# Mutating a nanobody against the protease Prp

The target is the ribosomal processing cysteine protease Prp from Candidatus Mycoplasma haemohominis.

Target sequence: MIQIVARKDFLSVSGHAYAGTKGNDLVCAAVSVLVTGAAELWKNREEVFITKTVEKNKNLKKDANNEKNNLLREEKFTFLFRFRDSNLPLDLEYEYAFLRRYLRLVASQYPNNVSYSE

Starting nanobody, numbered sequentially along the chain: QVQLVETGGGLVQAGGSLRLSCAASGNTFSSYNMGWFRQAPGKQRELVAAITSKGTPFYADSVKGRFTISRDNTKGSVYLQMNSLKPEDTAVYYCAAARAGSNVQEFAYWGRGTQVTVSS

Modelled complex:
Amino acid sequence: MIQIVARKDFLSVSGHAYAGTKGNDLVCAAVSVLVTGAAELWKNREEVFITKTVEKNKNLKKDANNEKNNLLREEKFTFLFRFRDSNLPLDLEYEYAFLRRYLRLVASQYPNNVSYSE
Amino acid sequence: QVQLVETGGGLVQAGGSLRLSCAASGNTFSSYNMGWFRQAPGKQRELVAAITSKGTPFYADSVKGRFTISRDNTKGSVYLQMNSLKPEDTAVYYCAAARAGSNVQEFAYWGRGTQVTVSS
Repeated sequence: MIQIVARKDFLSVSGHAYAGTKGNDLVCAAVSVLVTGAAELWKNREEVFITKTVEKNKNLKKDANNEKNNLLREEKFTFLFRFRDSNLPLDLEYEYAFLRRYLRLVASQYPNNVSYSE
Repeated sequence: QVQLVETGGGLVQAGGSLRLSCAASGNTFSSYNMGWFRQAPGKQRELVAAITSKGTPFYADSVKGRFTISRDNTKGSVYLQMNSLKPEDTAVYYCAAARAGSNVQEFAYWGRGTQVTVSS
């Protein structure tokens, strides 16, 4: 499940990575292209601070050597686009509105995989 | 490559103020974006404030208007002035650093944290 929260002054995209999950890989790819494309587009903008955090579950027993260990348990990632002010320069505001439109489209097409809220 | 030590935490009554300091050791402090994160028990660590290597500040909505981040590149220090503190600001506060120049900041260097407790 990918969760998108879009506010005037931030965009948060969070989710869990699932290896080998069909259909979810395609949805993750669609969201990822939009998010990483925005990060590249805005990399030199002083109005935007972009972070990624990853939280890893300790999904393993304390066995010293577990070769059957499944490291494919969920890792929660969060991309955060923090805007400096809620009053964005006009070009950035249009780019952000465009991004939100496409994120909403992906969420509407895959409602079981992606949620979008404002 | 950079070591971070936080100071200034403590116990304060609601409505009070604290100033956190983070001393960075190592070279090239001016090349880092700096951040203050916090983590309350049972909650995810969250970005509270960040300041770019060029001095541009960013704030979470929950602290905007109450907290002020600043940096002193000469001293290699970053500060968080926390005013109008609320019990929900109670957390361990961490100083963190990310090398500037990346389009997505991954904070690779972390302090040990300092406890801030706001009593009602």

Every structure and outcome here is a model's prediction, and none is a laboratory measurement.

## Round 1: K54->R + F107->L

What do these CDR2 and CDR3 mutations do to the starting design, our first reference? By the model, binding is about as likely as before. Nanobody position 54 hardly meets the target either way. L107 trades phenylalanine's contact with target F49 for T51, T53 and a backbone hydrogen bond to K52. Neither mutation is kept.

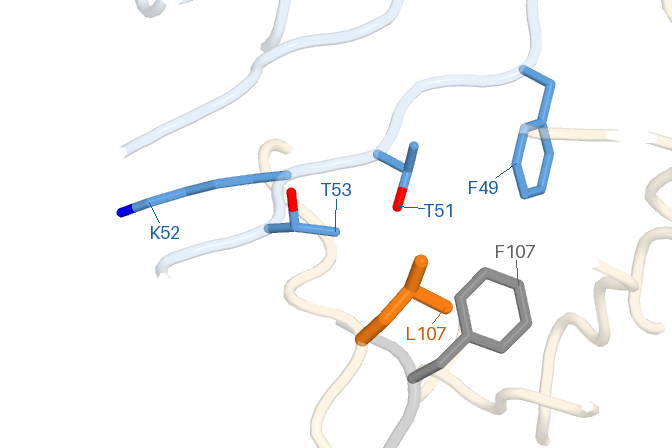
F107->L by target F49, T51, K52 and T53, with the old side chain gray, the new orange and target residues blue. Each close-up shows one of several predicted models, with close polar atoms joined by dashes; the text goes by what most predictions agree on, which may be fewer bonds.

## Round 2: A50->Y + N103->S

How about enlarging a CDR2 residue and shrinking one in CDR3? The model finds binding far less likely and cannot place the nanobody confidently. In the reference, A50 touches target F49, where tyrosine may not fit, while N103 rests on target A39 and K43 and hydrogen-bonds to E40.

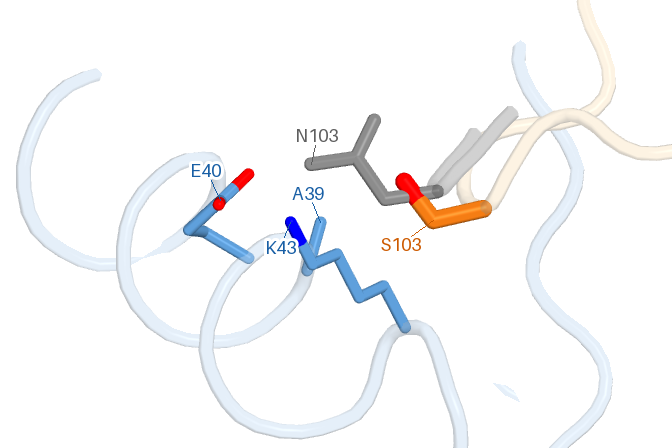
N103->S by target A39, E40 and K43.

## Round 3: T52->I + V104->L

What if both loops get a larger aliphatic residue? Predicted binding becomes far less likely, with no dependable pose. Nanobody T52 sits against target F49, and V104 against target I50, T51, K52 and F79. Either replacement could disturb the fit.

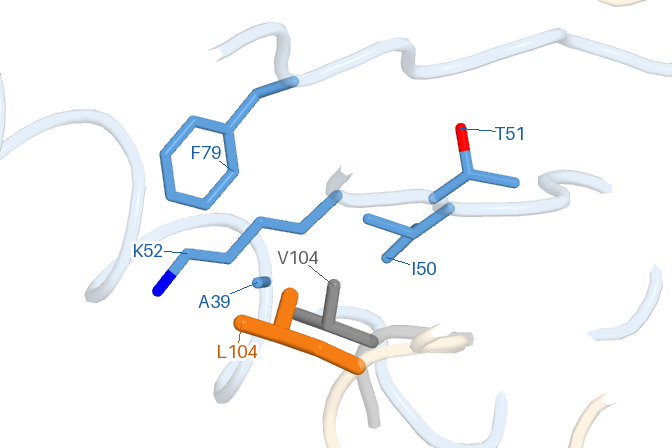
V104->L by target A39, I50, T51, K52 and F79.

## Round 4: F58->Y

What does one added hydroxyl in CDR2 do? It leaves this design far less likely to bind, by the model. The nanobody's F58 ring lies across target E47 to F49 and R82 to R84. The variant's placement is too uncertain to show why tyrosine fails here.

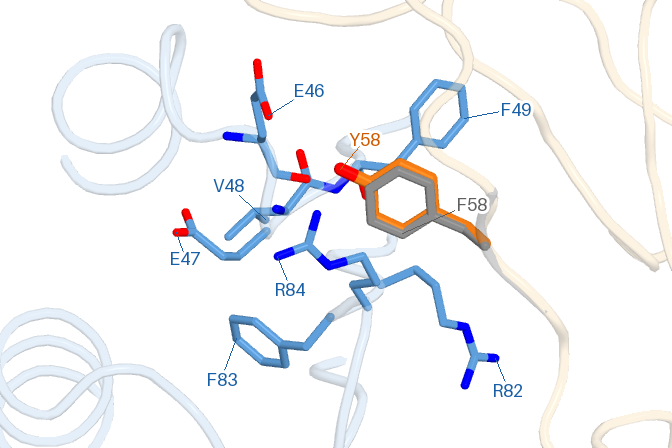
F58->Y by target F49, R82 and R84, with the variant laid onto the earlier pose.

## Round 5: Y59->T

And threonine at the next CDR2 position? The model rates binding less likely. Nanobody Y59 has a hydrogen bond involving backbone with target R82, which T59 only grazes. A β-branched residue may shift the local backbone.

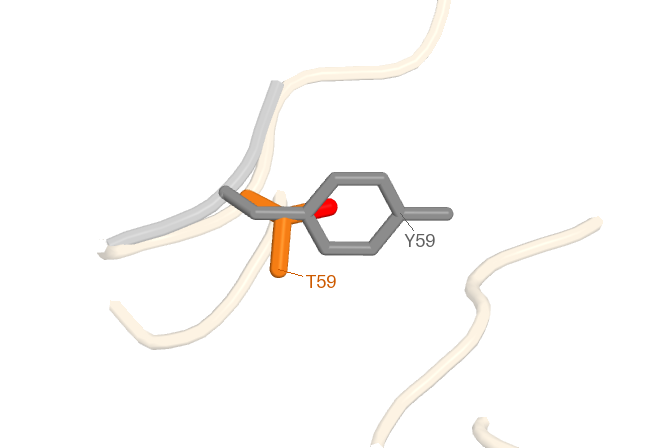
Y59->T, with no target residue near enough to draw.

## Round 6: T56->D + N103->S

How does serine 103 fare alongside an acid in CDR2? The predicted chance of binding hardly moves, so the reference stays. D56 loses threonine's faint contact with target E46 and R84. S103 keeps only target K43, while new backbone hydrogen bonds appear at target T51 and K52. Serine's tolerance here casts suspicion on A50->Y in round 2.

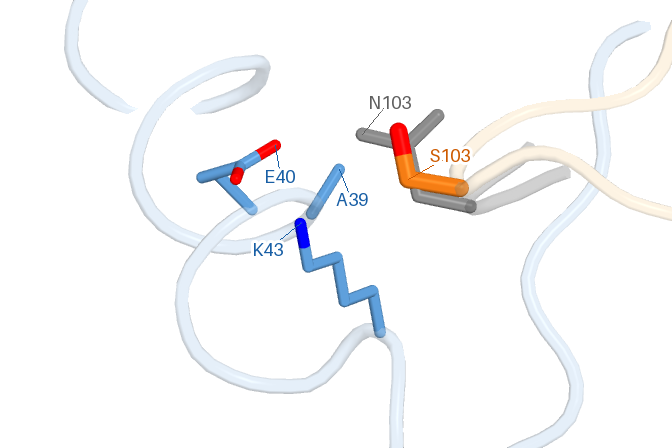
N103->S near target A39, E40 and K43.

## Round 7: V104->Y

What happens with an aromatic ring at this CDR3 position? The design is more likely to bind, by the model, and becomes the reference. Y104 keeps valine's contacts with target I50, K52 and F79, though not T51. Its ring plausibly covers that nonpolar patch, including the lysine's carbon chain, more fully. Nanobody N103 also settles against target E40.

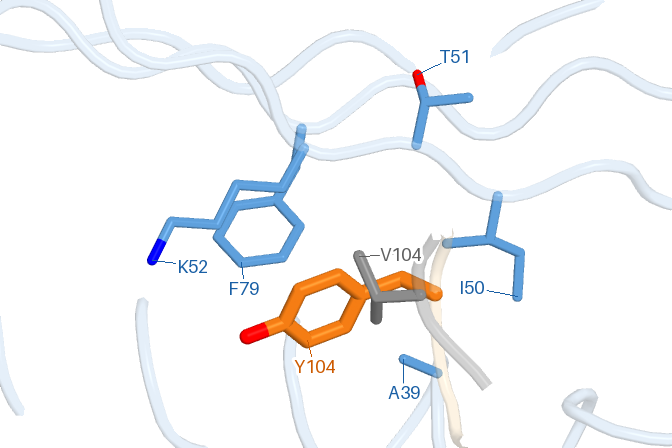
V104->Y by target I50, K52 and F79.

## Round 8: T52->L + Y104->W

What about larger side chains in both loops? Binding is far less likely in the model. L52 still meets target F49, and W104 adds target T36, A39 and T51, but nanobody N103 loses its packing on target A39 and E40. Tryptophan may crowd its neighbor, though leucine could equally be responsible.

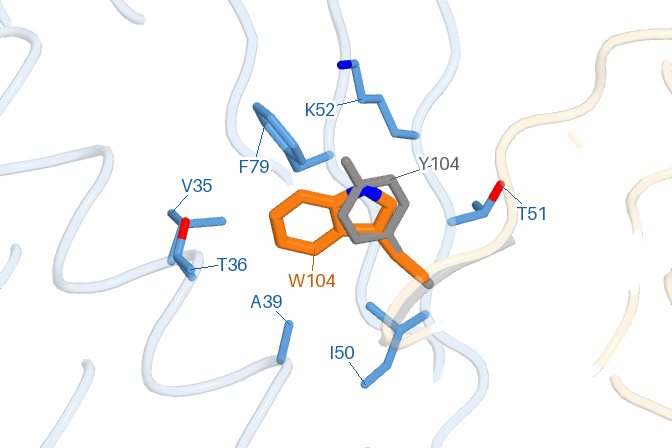
Y104->W by target T36, A39, I50 and F79.

## Round 9: A50->V + Y104->R

How do valine in CDR2 and arginine in CDR3 fare? The model judges this pair far less likely to bind and gives no reliable pose. Valine adds bulk against target F49, while arginine would bring positive charge beside target K52 and the hydrophobic I50 and F79. Either could be costly.

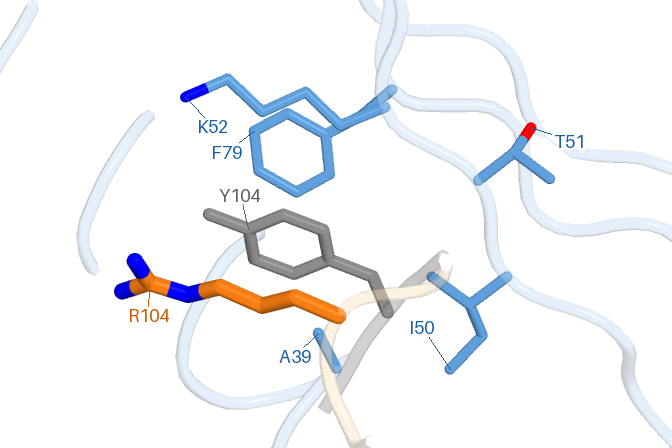
Y104->R by target I50, K52 and F79.

## Round 10: S102->E

Does a negative charge in CDR3 matter? The modelled likelihood of binding is essentially unchanged, and serine stays. Glutamate could in principle pair with target K43, but like serine it only brushes that residue.

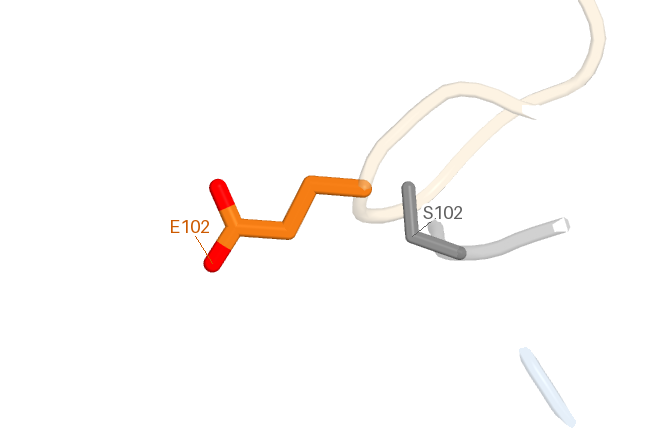
S102->E, with no target residue within drawing range.

## Round 11: Y104->V + Q105->F

What if CDR3's ring moves along one position? The result is far less likely to bind, by the model, and has no convincing pose. Valine undoes round 7. Nanobody Q105 touches target F49 and pairs backbone to backbone with I50 and K52, an arrangement that phenylalanine might obstruct.

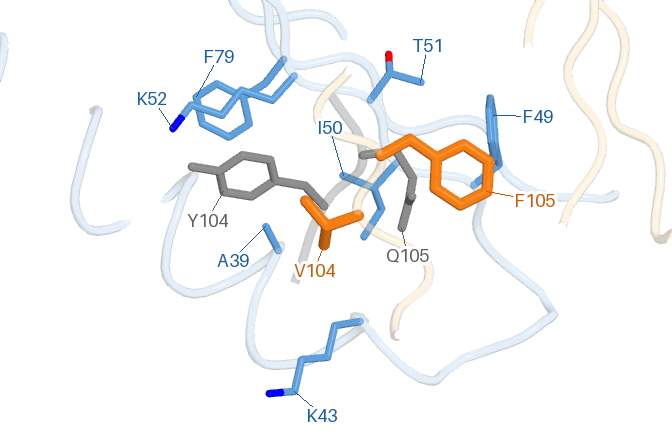
Y104->V + Q105->F by target F49, I50, K52 and F79.

## Round 12: T52->A + F58->I

What comes of trimming two CDR2 side chains? The predicted likelihood of binding falls steeply, and the placement is uncertain. Both original residues touch target F49. Alanine offers it less surface, and isoleucine lacks the flat ring that also reaches target R82 and R84.

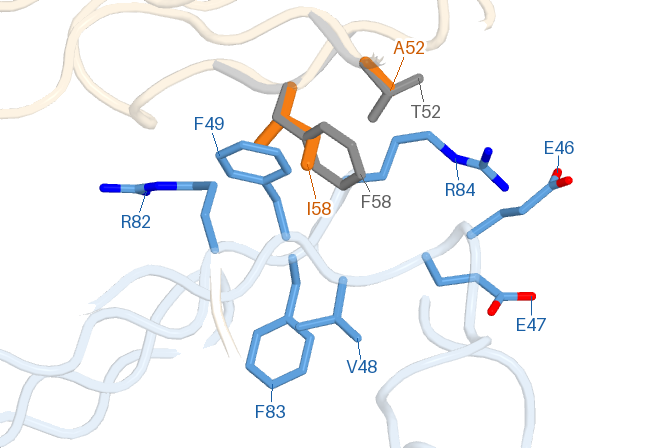
T52->A + F58->I by target F49, R82 and R84, with the variant laid onto the earlier pose.

## Round 13: T52->S + S102->D

How about serine in CDR2 and aspartate in CDR3? By the model, binding is much less likely, with no settled pose. Nanobody S102 scarcely reaches target K43 and has already tolerated an acid. That points tentatively to T52, whose methyl group may matter against target F49.

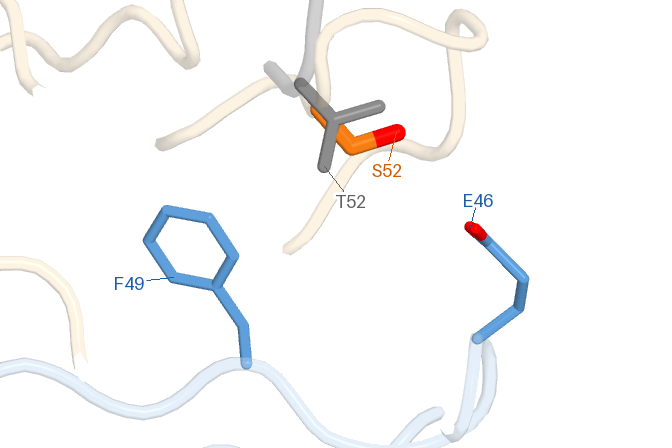
T52->S by target E46 and F49.

## Round 14: T56->K + F58->M

What do two long, flexible CDR2 side chains do? They make binding far less likely in the model, which finds no trustworthy pose. Nanobody T56 only skims target E46 and R84, so losing F58's broad contact around target F49 and R82 seems the likelier cause.

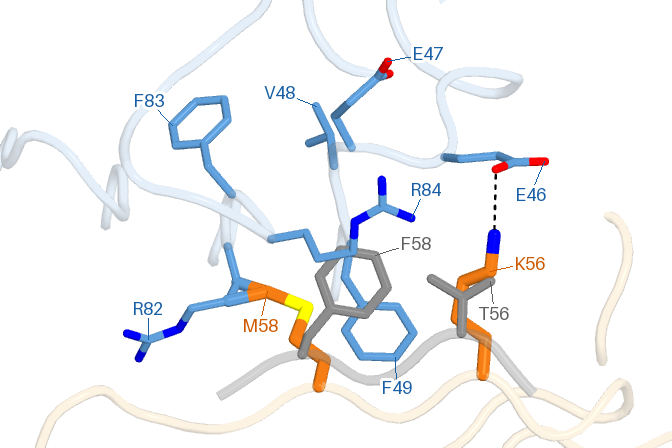
T56->K + F58->M by target E46, F49, R82 and R84.

## Round 15: F58->Y + Q105->A

How does tyrosine 58 behave alongside alanine in CDR3? The model makes this design more likely to bind, and it becomes the reference. Y58 still packs against target V48, F49, R82 and R84, and adds a hydrogen bond to the backbone of E46. A105 preserves the F49 contact and the backbone pairing with target I50 and K52. Nanobody N103 shifts from target E40 to the backbone of K43.

F58->Y fared badly in round 4, so its effect apparently depends on Y104, A105 or both.

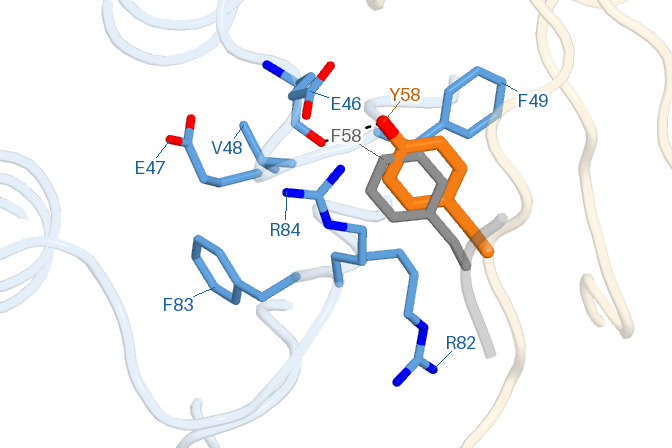
F58->Y near target E46, F49, R82 and R84.

## Round 16: Y58->F + Y104->V

What if both tyrosines revert, leaving only A105? Binding becomes far less likely, by the model. F58 loses the hydrogen bond to target E46, and V104 meets target I50 and K52 with a smaller side chain. Nanobody framework contacts with target T53, E55 and K76 also go. Alanine alone does not reproduce the reference's advantage.

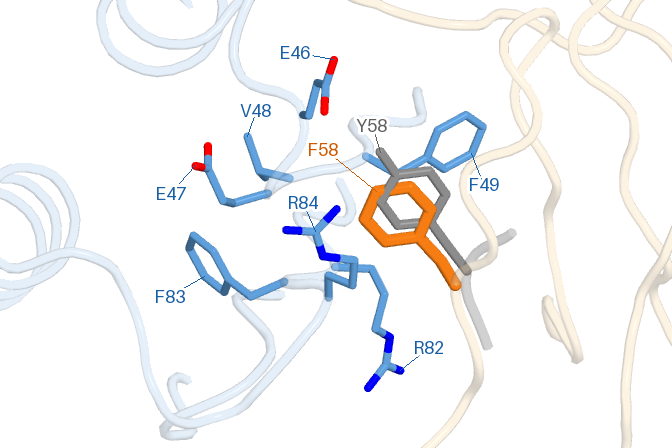
Y58->F by target E46, F49, R82 and R84.

## Round 17: T52->G + Y104->I

How do glycine in CDR2 and isoleucine in CDR3 compare? The model considers them far less likely to bind and leaves the pose unresolved. Glycine removes a side chain from target F49 and may loosen the loop, while isoleucine replaces the ring against target I50 and K52.

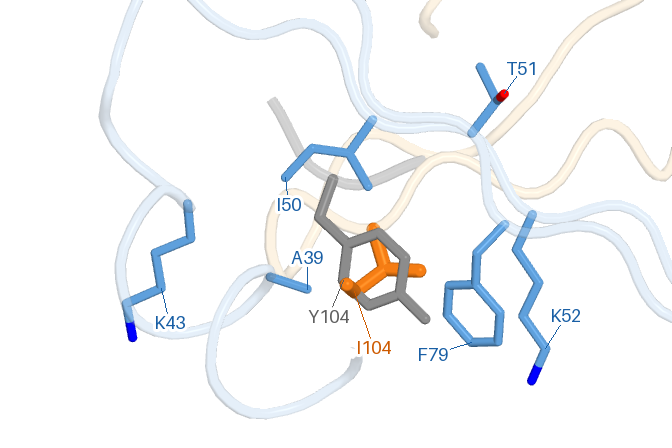
Y104->I by target I50, K52 and F79.

## Round 18: P57->A + N103->F

What about removing a CDR2 proline and adding a CDR3 ring? Predicted binding is more likely, and both mutations join the reference. Position 57 only brushes target R84, before and after. F103 gives up asparagine's hydrogen bonds to the target backbone and lies against helical A39 and E40 and nearby K43, whose aliphatic portions could suit a ring. That is the clearer contact change, but neither mutation is tested alone.

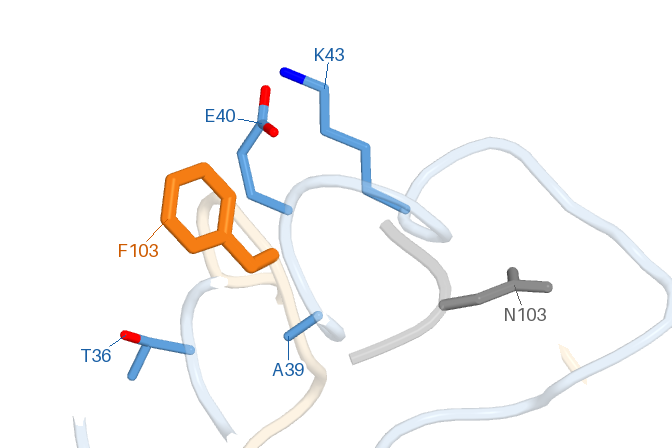
N103->F by target A39, E40 and K43, with the old binder laid onto the new pose.

## Round 19: Y58->M + F107->W

And methionine in CDR2 with tryptophan in CDR3? The design is much less likely to bind, by the model, and cannot be placed with confidence. Methionine lacks Y58's ring and the hydroxyl suited to bonding with target E46. Tryptophan may be too large where nanobody F107 meets target F49, T51 and T53.

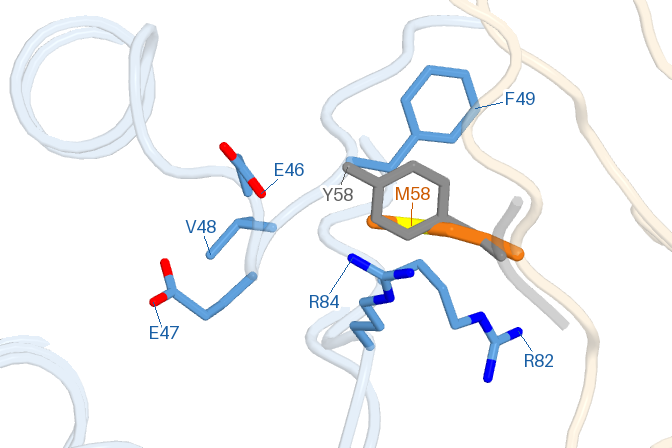
Y58->M by target E46, F49, R82 and R84.

## What Prp wants from a binder

The best design comes from round 18 and carries P57->A + F58->Y + N103->F + V104->Y + Q105->A. It has a confidently predicted interface and, by the model, is far more likely to bind than the start.

Final nanobody: QVQLVETGGGLVQAGGSLRLSCAASGNTFSSYNMGWFRQAPGKQRELVAAITSKGTAYYADSVKGRFTISRDNTKGSVYLQMNSLKPEDTAVYYCAAARAGSFYAEFAYWGRGTQVTVSS

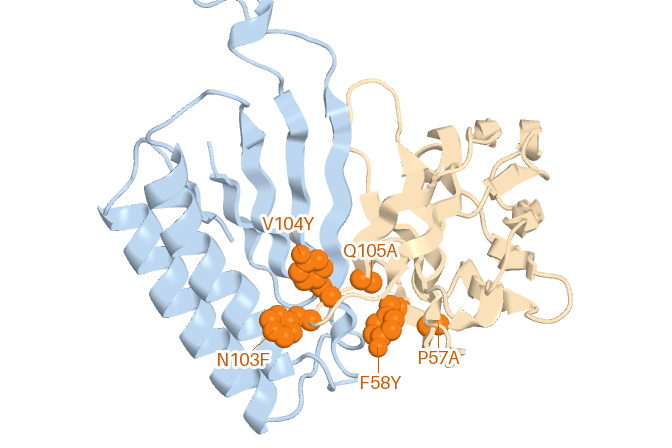
The final complex, with the target pale blue, the nanobody pale orange and the mutated side chains as orange spheres.

The predictions favor surrounding target F49, here with nanobody N33, L47, A50, T52, Y58, A105 and F107. They also favor CDR3 pairing with the target's strand, through the backbones of nanobody 105 and 107 against target I50 and K52. Alanine is enough at 105.

Aromatic side chains suit three nanobody positions. Y104, the only mutation to help on its own, covers target I50, K52 and F79, and F103 rests on target A39, E40 and K43. Y58 spans target F49, R82 and R84 and bonds to the E46 backbone, but is favored only alongside Y104 and A105.

The predictions discourage replacing nanobody Y59 with threonine, enlarging A50, changing T52, dropping the ring at 58 or swapping out Y104, although all but the first rest largely on paired mutations. Acids at the nanobody's peripheral positions 56 and 102 bring no predicted gain.